User: What is the target?

Advisor: It is an Actinomycetota protein containing the allosteric (dimerisation) domain of 2-isopropylmalate synthase LeuA, and the sequence may cover just one domain. The site spans helix, strand and loop residues, mixing hydrophobic and charged side chains.

User: The target sequence is: MFERPAIISIEESAAEDHTRVAITLSWHDERYRGEAVGLSDPALRPRLVGEATLRAVEQVAHNRIRLRLGAVATTDLGPSQVAMAQVELDGDNGPFVGSALLKDRDASAATVRAVLDAINRRLEQVL

The starting nanobody, numbered sequentially along its chain, is: QVQLVESGGGLVQAGGSLRLSCAASESISRFDFMGWFRQAPGPEREFVATISSDGSETYYRNSVKGRFTISRDNAKNTVYLQMNNMKPEDTAVYYCAASFRFSMLLAEQYDYWGQGTQVTVSS

Co-folded model of the target and the binder:
Amino acid sequence: MFERPAIISIEESAAEDHTRVAITLSWHDERYRGEAVGLSDPALRPRLVGEATLRAVEQVAHNRIRLRLGAVATTDLGPSQVAMAQVELDGDNGPFVGSALLKDRDASAATVRAVLDAINRRLEQVL
Amino acid sequence: QVQLVESGGGLVQAGGSLRLSCAASESISRFDFMGWFRQAPGPEREFVATISSDGSETYYRNSVKGRFTISRDNAKNTVYLQMNNMKPEDTAVYYCAASFRFSMLLAEQYDYWGQGTQVTVSS
């Protein structure tokens, strides 16, 4: 089974006109941080979470890959909610799609997991 | 090696309009986001507006929302800022900026910058 980066923290801070999201991942006893900043708009929050996650993953890979977020969404699936992410990798066929169930209505954590799920097998090839 | 050149600045009376243009030396479809910042007398550049590579996402500073419109014309490698109902507070040097990734509010995340064009709004 491929070992995967683990989520250490998801930090969200909002000022009146902007929101900062920082994601910290763990890989082989090292920590890697990614950030994204955007307007304080609830609709933008999942995009910021996804962007910060990709920035952290690029640090895990020591910038050997460049990742672009195509889309993020959360949707109902019967009694559950699912986060979905579409990710593109420079120089590869795409897009790649990942998903994760929300736990305790935590959309941010689910979005991080969906992004990681989308790129899991490609990340294995560079780590 | 990417060059961005702003034009369209000048003097306008309060309530008036100006349109700024930013011409790029190569295809603007390469950038994930392009945008406008401004710097009034003082040290800080403030975010004004940004637009995604395909034009589907636009974001504005709250103080200009409804008055300013960002757009792009990929065939002309040009980004525009239409500024309507201008106020003295809009007086600044306006800069065009471009980034290879999602970037919105933080000037330091933009990779390329123009030289700036002065906009002055008289009361």

Where does the evidence come from?

Advisor: All structures and binding outcomes here are computed predictions, not measurements. Each candidate is compared with the baseline, the best design so far.

User: What does Y59W+F102L do? The binder's Y59, in CDR2, rests on target L39 and L44, and its F102, in CDR3, on target R47, L48 and E51.

Advisor: Predicted affinity falls, and no reliable pose emerges. Both replacements stay hydrophobic, so shape may matter, but neither can be blamed individually.

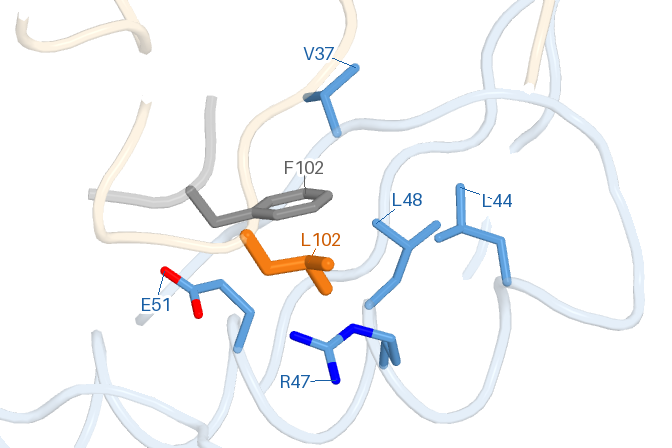
F102L is shown near target R47, L48 and E51, with the old side chain gray, the new one orange and target residues blue. Each close-up shows one of several predicted models, with close polar atoms joined by dashes; the discussion ignores those that don't recur across predictions.

User: And F102N alone, replacing the ring that lies against that target helix?

Advisor: It ranks lower, with the binder's placement uncertain. A small polar amide probably cannot cover target L48 and the aliphatic stems of R47 and E51 as phenylalanine does.

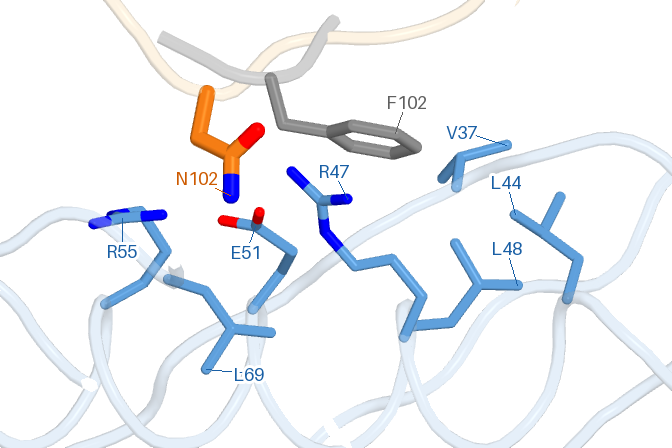
F102N is laid onto the earlier pose near target R47, L48 and E51.

User: What about Y59D, at the tyrosine touching target L39 and L44?

Advisor: The predicted effect is negative, and the pose is unreliable. A short, charged side chain is probably a poor partner for two leucines.

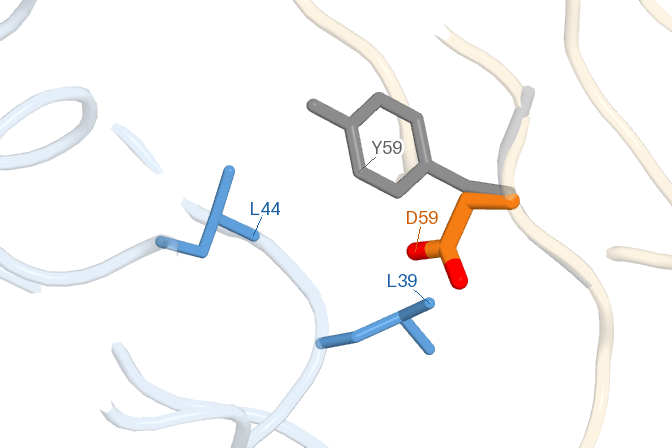
Y59D is laid onto the earlier pose beside target L39 and L44.

User: Binder R101, in CDR3, forms a salt bridge with target E58, leans on R55 and sits near the positive charges of R55 and R66. How does R101K fare?

Advisor: It ranks below the baseline, without a dependable pose. Lysine keeps the charge, so arginine's reach and flat, hydrogen-bonding tip may be what count.

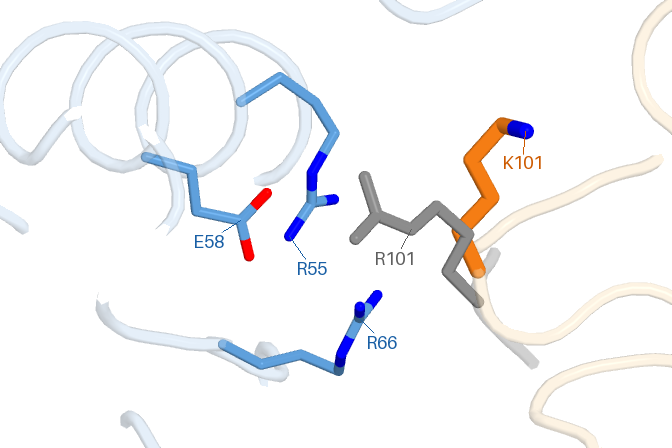
R101K is shown with target R55, E58 and R66.

User: What about E57R+L105A? Binder E57, in CDR2, forms a salt bridge with target R47, while L105, in CDR3, contacts target H18, V37, G38 and L39.

Advisor: Predicted affinity is essentially unchanged, so the baseline stays. Binder R57 lies against target R47 despite their like charges, A105 only grazes target L39, and binder Q109 gains a hydrogen bond to the target's V37 backbone. Either both original side chains are dispensable or the effects offset each other.

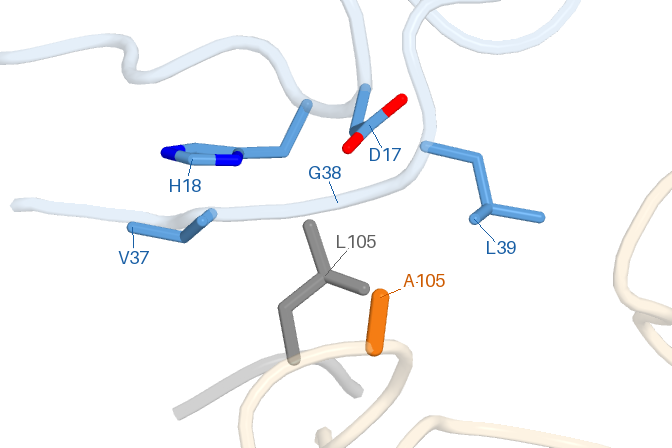
L105A is shown with target H18, V37, G38 and L39.

User: How about F33E+L106D? Binder F33, in CDR1, has no consistent target contact, and L106, in CDR3, touches target V37.

Advisor: This candidate ranks lower and cannot be placed with confidence. Aspartate may suit a valine neighbor poorly, or losing F33 may disturb the binder's own loops.

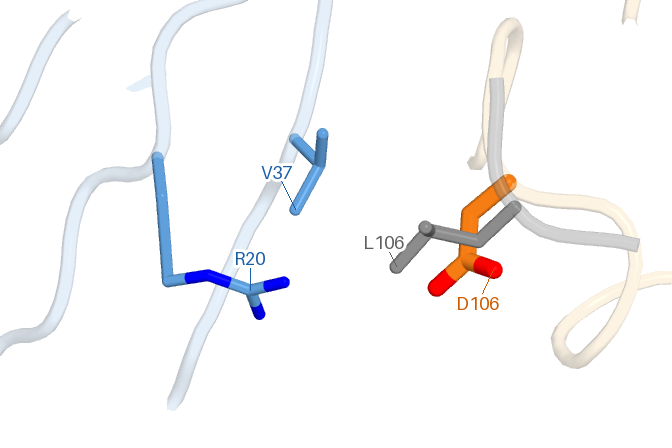
L106D is laid onto the earlier pose near target R20 and V37.

User: And R101G+M104A? Binder R101 pairs with target E58, and M104, also in CDR3, covers target G38, L39 and L44.

Advisor: Predicted affinity falls, with no trustworthy pose. Trimming both presumably sacrifices a salt bridge and hydrophobic packing, though their separate costs are unknown.

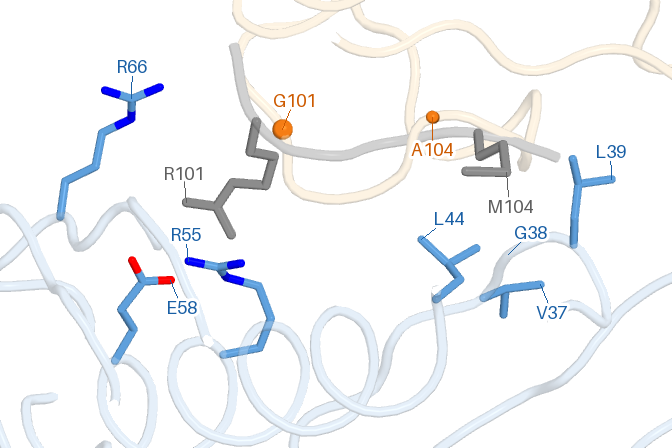
R101G+M104A is laid onto the earlier pose near target G38, L39, L44 and E58.

User: What happens with D32E+Y59L? Binder D32, in CDR1, forms a salt bridge with target R68, and Y59 meets target L39 and L44.

Advisor: The predicted effect is negative, and the pose is again uncertain. Every replacement of Y59 tried has ranked lower, suggesting that tyrosine fits particularly well, although only Y59D tests it alone.

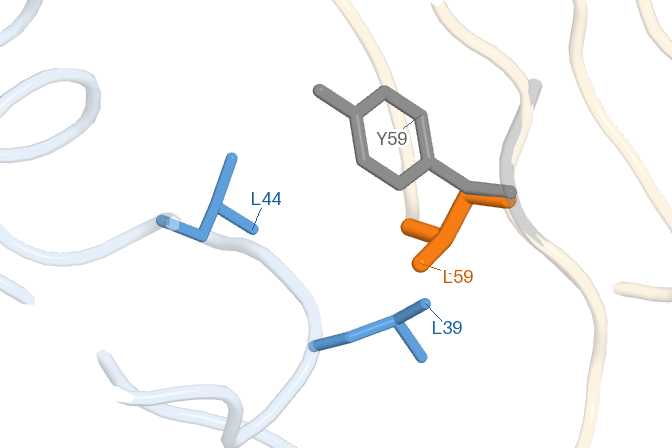
Y59L is laid onto the earlier pose beside target L39 and L44.

User: What about L105S, at the leucine lying across target H18, V37, G38 and L39?

Advisor: Predicted affinity rises, and this becomes the baseline. Binder S105 hydrogen-bonds to target H18 and still touches L39, while binder R101 stops leaning on target R55. The new bond may help, or a smaller side chain may simply sit more comfortably against these strands.

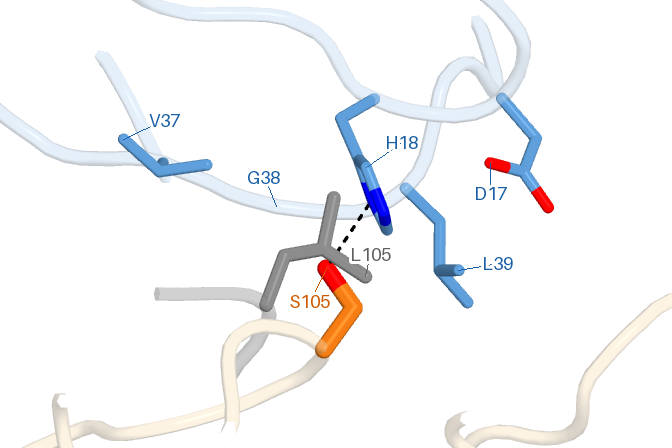
L105S is shown with target H18, V37, G38 and L39.

User: On that baseline, what does F102D do to the ring contacting target R47, L48 and E51?

Advisor: It ranks far lower, and no convincing pose is found. Aspartate removes the broad nonpolar surface and would put negative charge near target E51, both plausible costs.

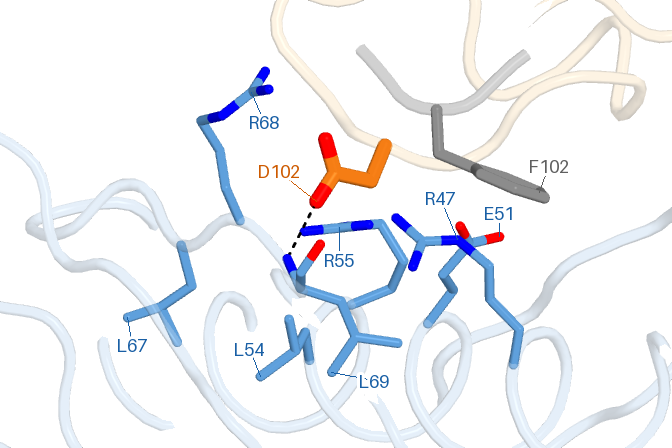
F102D is shown near target R47, E51 and R55.

User: And S105T, where the serine bonds to target H18 and touches L39?

Advisor: The predicted effect is neutral, so serine stays. Binder T105 rests on target G38 and L39 without the H18 bond. That bond appears replaceable, perhaps by a little extra packing.

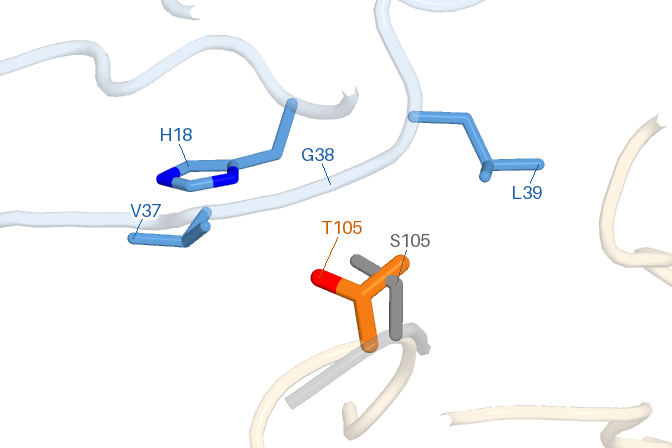
S105T is shown with target H18, G38 and L39.

User: What about D32E+F100P? Binder D32 pairs with target R68, and F100, in CDR3, makes a backbone hydrogen bond to target R66.

Advisor: The pair ranks higher, and both changes are carried forward. Binder E32 lies against target R68 without the salt bridge, and P100 keeps the bond to R66. These contacts do not explain the gain. Proline may stiffen the loop in a useful shape, but neither change is tested alone.

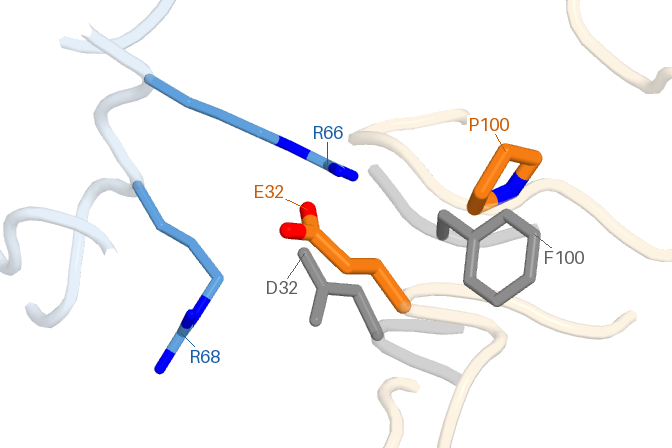
D32E+F100P is shown with target R66 and R68.

User: How does P100L+S105L fare? Binder P100 holds the backbone bond to target R66, and S105 contacts target H18 and L39.

Advisor: Predicted affinity falls sharply. Binder L100 touches target R66 but loses the bond, and L105 lies on target H18, V37 and G38, missing L39. The baseline's contact between binder framework F47 and target L39 also disappears, as does binder Q109's bond to the target's V37 backbone. Together, the bulkier residues may shift how the loop sits.

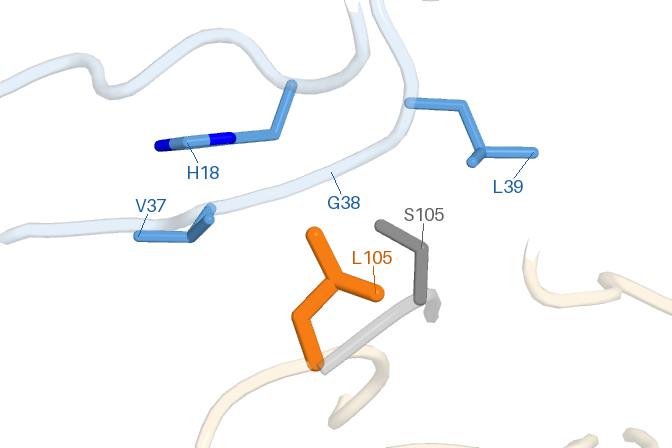
S105L is shown with target H18, V37, G38 and L39.

User: And S103A+S105V? Binder S103, in CDR3, makes no lasting target contact, while S105 meets target H18 and L39.

Advisor: The predicted effect is positive, making this the baseline. Binder A103 still has no steady contact, but V105 packs against target H18, V37, G38 and L39. Binder Y59 regains target L39, while binder L106 loses target H18 and binder Q109 loses its bond to target V37. Valine may fill the space without crowding it, though alanine could also contribute through loop shape.

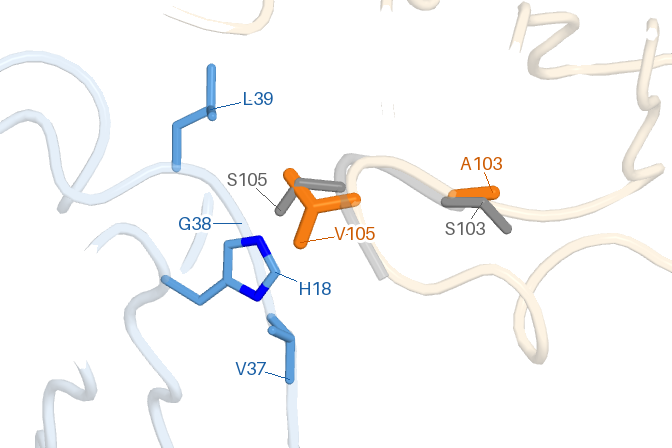
S103A+S105V is shown with target H18, V37, G38 and L39.

User: What about P100Y+V105L? Binder P100 bonds through its backbone to target R66, and V105 covers target H18, V37, G38 and L39.

Advisor: Predicted affinity falls. Binder Y100 keeps the backbone bond, while L105 touches target D17, H18, V37 and G38 but not L39. Leucine may be too long here, or the loop may miss proline's rigidity.

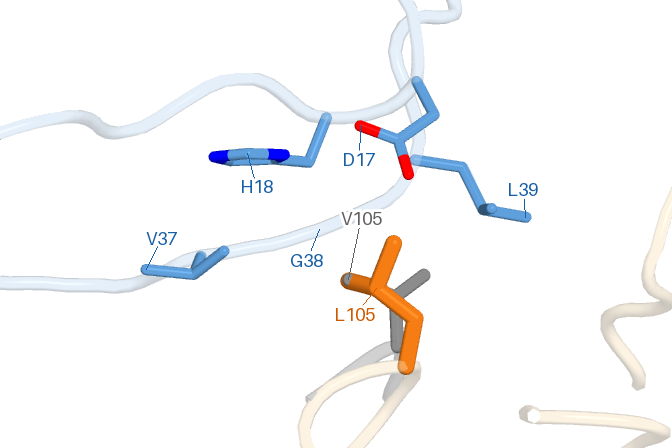
V105L is shown with target D17, H18, V37, G38 and L39.

User: And F102R+L106F? Binder F102 lies on target R47, L48 and E51, and L106 on target V37.

Advisor: This ranks much lower, with no reliable pose. Arginine would bring positive charge beside target R47, and phenylalanine might crowd V37, but the two effects cannot be separated.

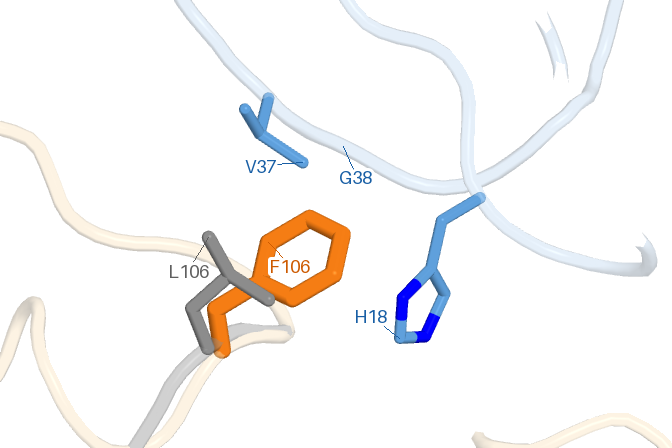
L106F is laid onto the earlier pose near target H18, V37 and G38.

User: Which design is best overall?

Advisor: It is the one carrying D32E+F100P+S103A+L105V, which ranks far higher than the start and has a confidently predicted interface. Its sequence is: QVQLVESGGGLVQAGGSLRLSCAASESISRFEFMGWFRQAPGPEREFVATISSDGSETYYRNSVKGRFTISRDNAKNTVYLQMNNMKPEDTAVYYCAASPRFAMVLAEQYDYWGQGTQVTVSS

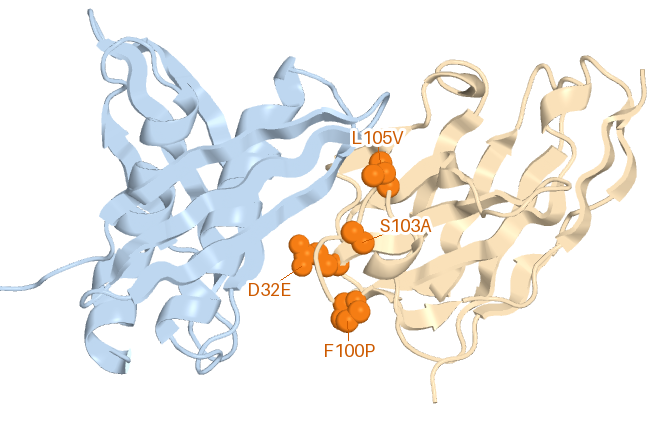
The final complex shows the target in pale blue and the binder in pale orange, with side chains that differ from the start as orange spheres.

User: What does this target want from a binder?

Advisor: The predictions favor a largely hydrophobic CDR3 with polar anchors. Binder F102 covers the target helix at R47, L48 and E51. Binder Y59 and M104 share target L39 and L44, with binder F47 also on L39 and binder L106 on target V37. The evidence for M104 and L106 comes only from paired changes.

At binder position 105, facing target H18 and V37 to L39, the predictions favor something more compact than leucine. Serine and threonine perform alike, and valine, alongside A103, ranks highest.

Among the anchors, they favor arginine at binder position 101, which in the best design pairs with target E58, touches R66 and bonds to the L67 backbone. Binder P100, bonded to target R66, and E32, against target R68, are favored as a pair. Binder E57's salt bridge with target R47 remains but may be optional.

The predictions argue against replacing binder F102 or Y59, especially with aspartate, swapping R101 for lysine, or combining a bulky residue at 100 with leucine at 105.